Mutating a minibinder against a Corynebacterium YgjP-like metallopeptidase

The most distinctive residue at this site is a glutamate that sits with two histidines in an HExxH motif, the familiar signature of metallopeptidases. The target is a YgjP-like metallopeptidase domain-containing protein from Corynebacterium, and the design is an 80-residue minibinder. All structures and binding effects here are predicted, not measured.

Target sequence: MAPSFRSHAIDPQRLAYEVQEELAARLSPEVTAATVPPVTIRLSTRRKKTVAVREEGEGFLVMSPAAIGEAELRRISVELVGKALKSRRQTLGNRELAERAVQLNDKYLGGRATVGEIKFVTNMNTRWGSCSVQSKRIRIAHQLQEVPGYVLDAVIIHELIHTFVPNHGPEFRKWEARTPQLEKAQGYLEAFKRWGMRD

Starting binder: MSVKEKIEKLKKILDFLKNVNKDTFEEEADKFVIKEFPPEVYNFGGDDAVDMLFNVGDENVDKAIKYFEKELKEKEKELQ

Modelled complex:
Amino acid sequence: MAPSFRSHAIDPQRLAYEVQEELAARLSPEVTAATVPPVTIRLSTRRKKTVAVREEGEGFLVMSPAAIGEAELRRISVELVGKALKSRRQTLGNRELAERAVQLNDKYLGGRATVGEIKFVTNMNTRWGSCSVQSKRIRIAHQLQEVPGYVLDAVIIHELIHTFVPNHGPEFRKWEARTPQLEKAQGYLEAFKRWGMRD
Amino acid sequence: MSVKEKIEKLKKILDFLKNVNKDTFEEEADKFVIKEFPPEVYNFGGDDAVDMLFNVGDENVDKAIKYFEKELKEKEKELQ
């Protein structure tokens, strides 16, 4: 039942602020170091069915039917903006990942690695990373955005070596030995897999 | 892992590769590894065979078969 004439009018600015607060509360301390981008909510009488989100400037625009309940709009806005923010952070993380791979290649591998593409992925359940032998496409488990830098570096270096040494023979182990804090990183990953991942 | 155990692992991988649907390779390989080589086997620094299964097989199942056939032949020579 629709409320009669503004008895429960949504204040878009207040609701947007509440959505931002709820999103901040849901992000882990490690992920929430950055400020939640601004949210703008726009109600439209011409919009009939769905709530949508788009990027607008540094933040997000939520476009909604005017005839929606405030509680439902809050729930949907948090869900949609949350997904959009996760996607944006993954895109920025991939750029930083690529820059880091270049630095590690130069510093530890003499520039020998040739990378076709490198990015974090969300659908890797049995491995921390992979390198497709032919295309040199490197994929890194997104959970490694949460680990210390030396741990992430060890996984990146491992996959970089695969661009020029496809198997784990003696040559691979020779290059792998250049990895700073390798044994410590391996121990961290074993523990992290056992007790650190809660999905 | 003993030489015999490594040979059995390679045979299981080859059987999987010869029967997998190439269009759904990653999903099927993930299920195969979880079933046959529980999470303790997959480790960043520990399991060459699982690593190579994905790294070669994700692009070319036939090349992966050839790679593992070569590995199996070489490992079988170690028993002689």

Residues numbered up to 80 below are the binder's, and those above 100 are the target's. Each trial is built on and compared with the parent sequence, meaning the best design so far.

1. The first trial combines D30H in helix 2 with the loop mutations E40W, Y42Q and F44Y. D30 and Y42 touch target T126, E40 pairs with R194, and F44 rests against a patch including V155, H158 and L189. Introducing these mutations sharply decreases predicted affinity. No reliable binding pose emerges, so the loss cannot be traced to any one of them. The parent sequence stays.

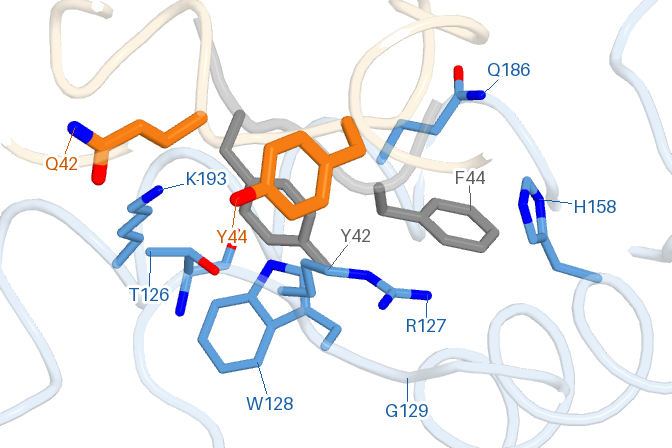
F44Y and Y42Q laid onto the parent's pose near target T126, W128 and H158, with old side chains gray, new ones orange and target residues blue. These views use one predicted model apiece and draw its polar contacts as dashes; the text counts only contacts that most of the models share.

2. Y42D and D48E both alter loop residues. Y42 lies against target T126, while D48 hydrogen-bonds to H168 and forms a salt bridge with R173. The pair is predicted to be an affinity-reducing change and is dropped. The variant cannot be placed with confidence, leaving it unclear whether the added charge or the longer acid is responsible.

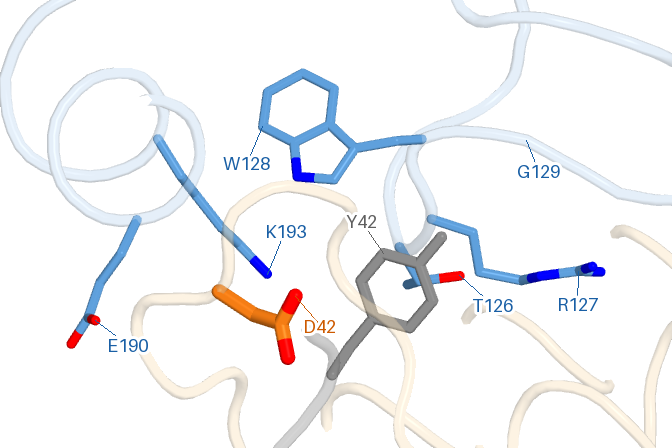
Y42D laid onto the parent's pose, with target T126, W128, E190 and K193.

3. This trial makes F44P in the loop, V56Y and E59D in helix 3, and K63L in helix 4. F44 covers the target patch around V155 and L189, E59 hydrogen-bonds along V133 to S135, and V56 and K63 graze V133 and Q134 respectively. Predicted affinity improves, and the variant becomes the parent sequence. Y56 packs against V133 and hydrogen-bonds to N167, L63 leans on Q134, and D59 keeps the glutamate's bonds. Binder E26 and D30 gain salt bridges to R127. These gains may outweigh the much lighter contact of P44 and a lost bond from D51 to H168, though no mutation is isolated.

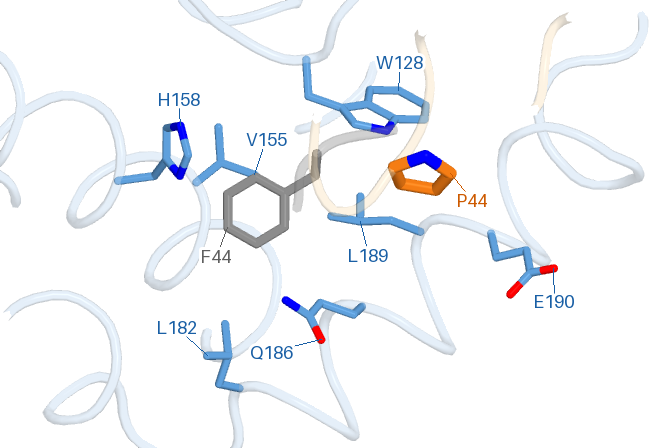
F44P with target W128, V155, Q186 and L189.

4. D48P changes the loop aspartate that hydrogen-bonds to target H168, and Y67A trims a helix 4 ring lying on N167. Introducing both decreases modelled affinity, so neither is kept. P48 still touches H168 but loses the hydrogen bond, and A67 makes no lasting contact. Either loss could account for the result, as could proline's restriction of the backbone.

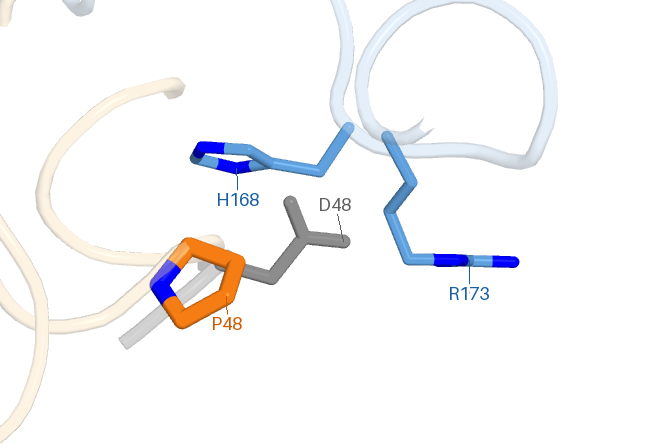
D48P beside target H168 and R173.

5. D58Q replaces a helix 3 aspartate that hydrogen-bonds to target S132. It is computed to be a roughly affinity-neutral change, and the parent sequence keeps D58. The longer, uncharged glutamine bonds to both S132 and R139, while binder E26 loses its salt bridge to R127. The gain and loss may cancel.

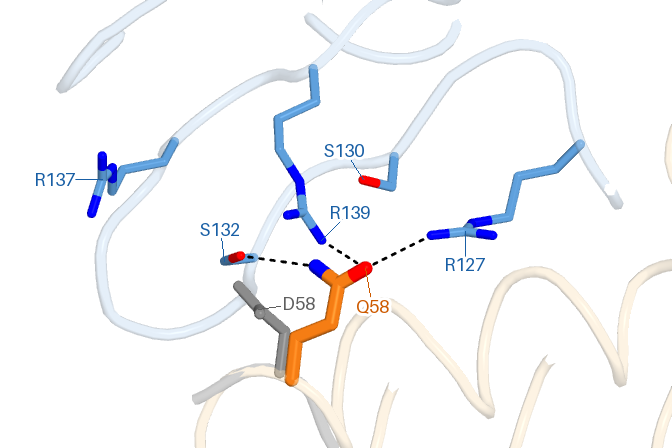
D58Q with target R127, S132 and R139.

6. F54V changes the helix 3 phenylalanine that lies against target R127. For this variant, predicted affinity declines, and F54 stays. Valine still touches R127 and binder M52 gains contact with N167, but the salt bridge from E26 to R127 disappears. A flat ring probably covers arginine better than a short, branched side chain does, and valine is also less suited to a helix.

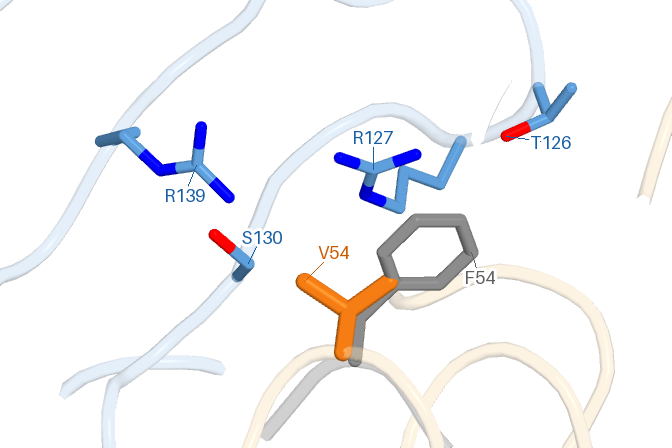
F54V near target T126, R127 and R139.

7. D51L puts leucine in helix 3, where aspartate hydrogen-bonds to target H158 and rests against H168. Introducing it greatly decreases predicted affinity, and it is discarded. There is no dependable pose to inspect. Leucine is similar in shape to aspartate but its side chain cannot hydrogen-bond, which suggests that these histidines need a polar, probably acidic, partner.

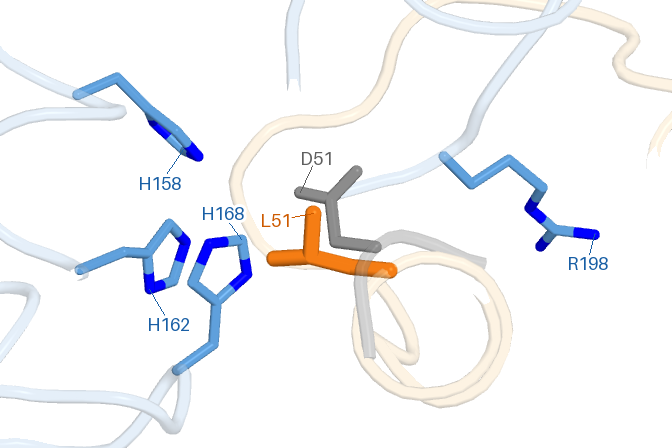
D51L with target H158, H162 and H168.

8. F54K swaps the ring on target R127 for a lysine. This is predicted to be a strongly affinity-reducing change, so the parent sequence stands. The complex has no well-defined pose, but a positive charge beside arginine is a likely problem. That would explain why lysine fares worse than valine, which removes the ring without adding charge.

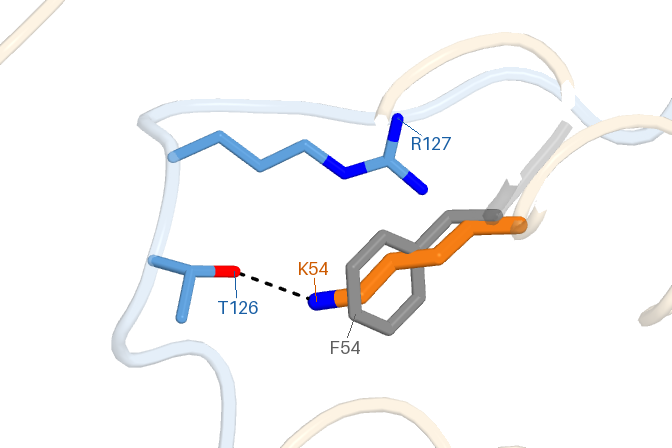
F54K beside target T126 and R127.

9. E26V and E40K replace two glutamates. E26 in helix 2 forms salt bridges with target R127 and R139, whereas E40 in the loop has no persistent partner. Computed affinity declines, and both mutations are dropped. V26 touches N123, and K40 finds no stable contact. Binder D30 trades its R127 salt bridge for contacts with M124 and N125, while Y56 and D58 lose hydrogen bonds. A less negative binder plausibly suits this arginine-bearing surface less well.

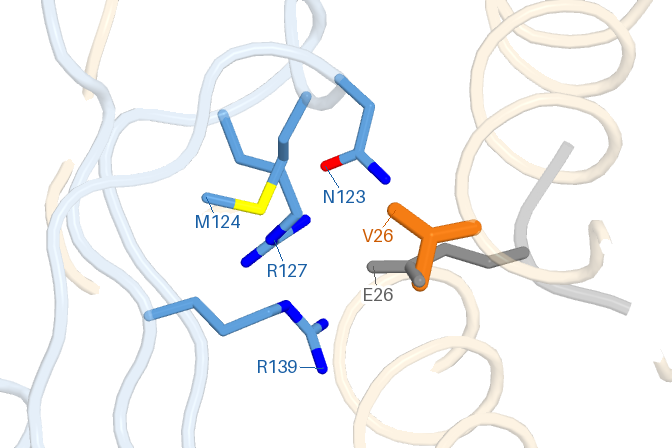
E26V with target N123, R127 and R139.

10. Y42L replaces the loop tyrosine that rests on target T126. Introducing it increases predicted affinity, and L42 joins the parent sequence. The leucine has no consistent target contact in this model, so the contacts do not explain the gain.

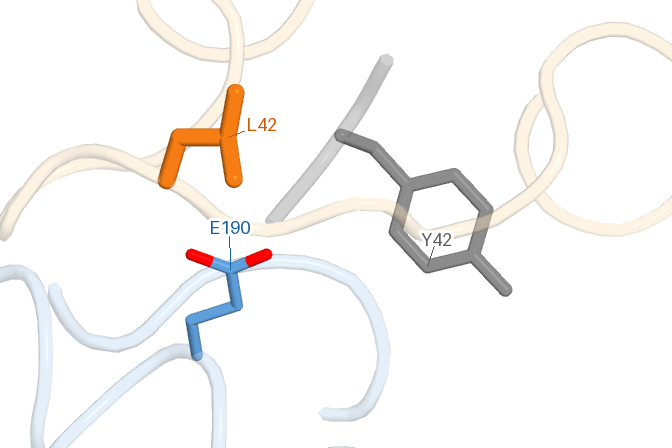
Y42L near target E190, with the earlier binder laid onto the variant's pose.

11. E26W, N43S, D48G and N55H come together. E26 pairs with target R127 and R139, N43 brushes W128, D48 engages H168 and R173, and N55 in helix 3 bonds to the backbone of C131 and V133. The set is modelled as an affinity-enhancing change and is carried forward. H55 keeps those bonds and adds packing against V133 and H162, while W26 lies on M124, S130 and R139. Loop residues S43 and G48 only skim the target. Binder D30 exchanges R127 for N125, and Y67 leaves N167. The added packing may outweigh the lost salt bridges, but the credit cannot be divided.

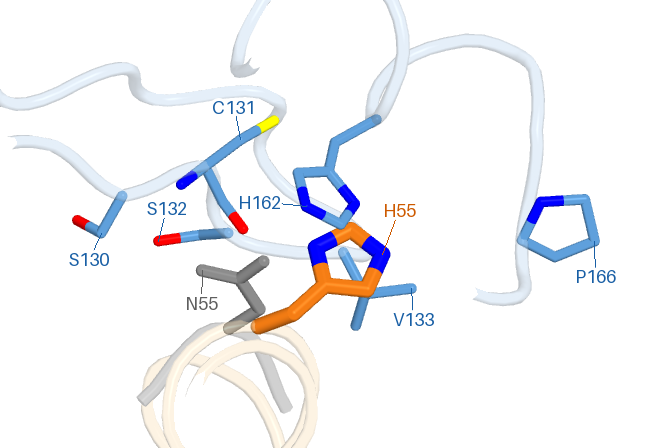
N55H with target C131, V133 and H162.

12. G48A adds a methyl group where glycine grazes target H168, and H55N restores asparagine where histidine contacts C131, V133 and H162. Predicted affinity declines steeply, so G48 and H55 remain. N55 holds the backbone bonds but loses the packing on V133 and H162, and A48 has no lasting contact. Binder E40 and V41 also lose contacts. This fits a useful role for the histidine ring, although alanine may also disturb a loop shape that glycine allows.

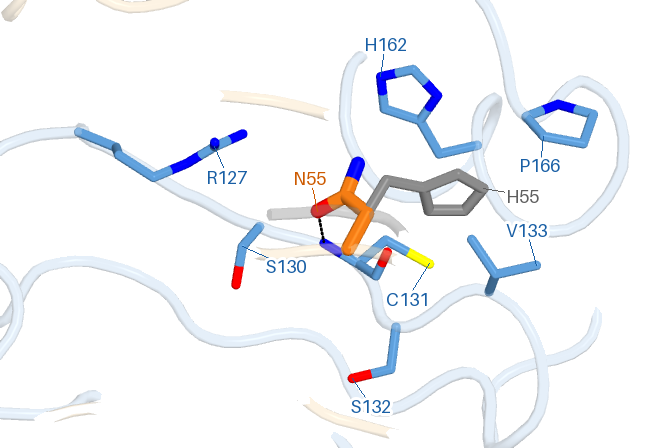
H55N with target C131, S132, V133 and H162.

13. W26E restores the original glutamate, and D58Q accompanies it. W26 lies on target M124, S130 and R139, while D58 bonds to S132 and pairs with R137 and R139. Introducing the two increases computed affinity, giving a new parent sequence. E26 regains its salt bridge to R139, and Q58 hydrogen-bonds to R127, S130, S132 and R139. Binder Y67 returns to N167 as D30 leaves N125. Since D58Q alone is about neutral in trial 5, any benefit from this wider network probably depends on the surrounding sequence.

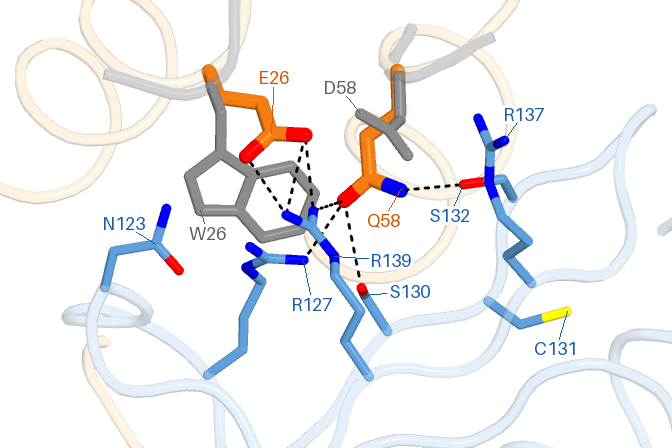
D58Q and W26E with target R127, S130, S132 and R139.

14. D51F and Y56F place two phenylalanines in helix 3. D51 hydrogen-bonds to target H158 and H168, though it sits near the like-charged E159, and Y56 touches V133 and bonds to the backbone of P166. The pair is predicted to be a strongly affinity-reducing change and is not kept. F51 contacts H162, P166 and H168, and F56 stays on V133, but the hydrogen bonds are gone. The binder shifts, and P39 and V41 lose their bonds to K193. Packing apparently cannot replace the polar contacts, in line with D51L.

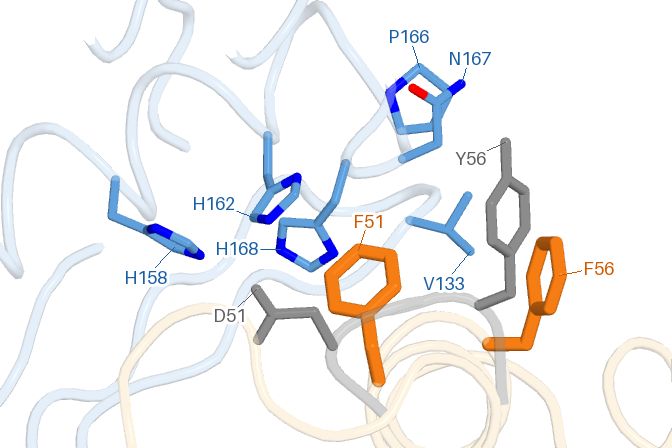
D51F and Y56F with target V133, H158, H162, P166 and H168.

15. This trial combines I34S, V41W, D51N and F54Q. I34 in helix 2 and V41 in the loop both touch target T126, with V41 also bonding to K193. D51 sits among the histidines, and F54 covers R127. Expected affinity declines sharply, and the parent sequence stays. No trustworthy pose results. The loss agrees with earlier trials at 51 and 54, but four simultaneous mutations cannot show whether asparagine alone would be tolerated.

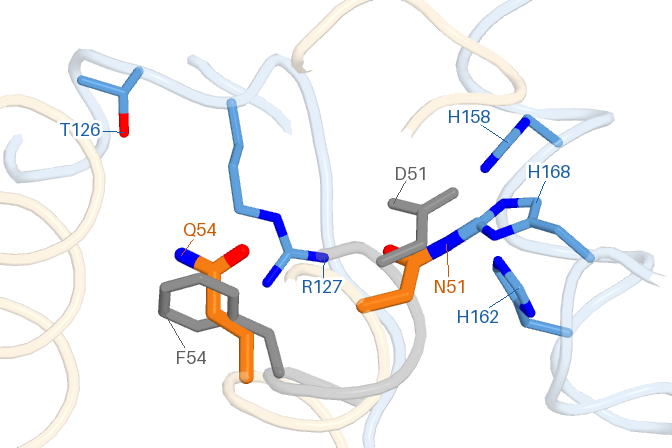
D51N and F54Q with target R127, H158, H162 and H168.

The best design overall comes from trial 13 and carries Y42L, N43S, F44P, D48G, N55H, V56Y, D58Q, E59D and K63L. It is predicted to bind far better than the starting binder, with a confidently modelled interface.

Final binder: MSVKEKIEKLKKILDFLKNVNKDTFEEEADKFVIKEFPPEVLSPGGDGAVDMLFHYGQDNVDLAIKYFEKELKEKEKELQ

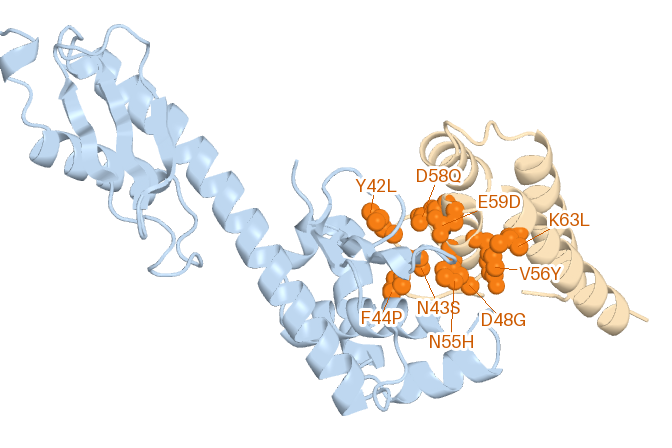
The whole final complex, with the target pale blue, the binder pale orange and side chains that differ from the start as orange spheres.

The predictions favor an interface centred on binder helix 3. The clearest preferences, each backed by single mutations, are aspartate at 51 facing target H158, H162 and H168, and an aromatic ring at 54 against R127. Along target S130 to S135, they favor histidine at 55, tyrosine at 56, glutamine or aspartate at 58 and an acid at 59, combining packing with hydrogen bonds. L63 and Y67 extend the contact to Q134 and N167. Most of these latter choices rest on combined mutations and are less certain.

Elsewhere, the favored design pairs E26 with target R139 and gathers D30, I34 and V41 around T126. Leucine is preferred to tyrosine at 42, and in the final model it nestles among N125 to W128, K193 and M197. Small loop residues complete the fit, with S43 bonding to E190, P44 against Q186 and L189, and glycine at 48. The predictions argue against a hydrophobic residue at 51, a small or positive one at 54, and stripping the acids from 26 and 40 together.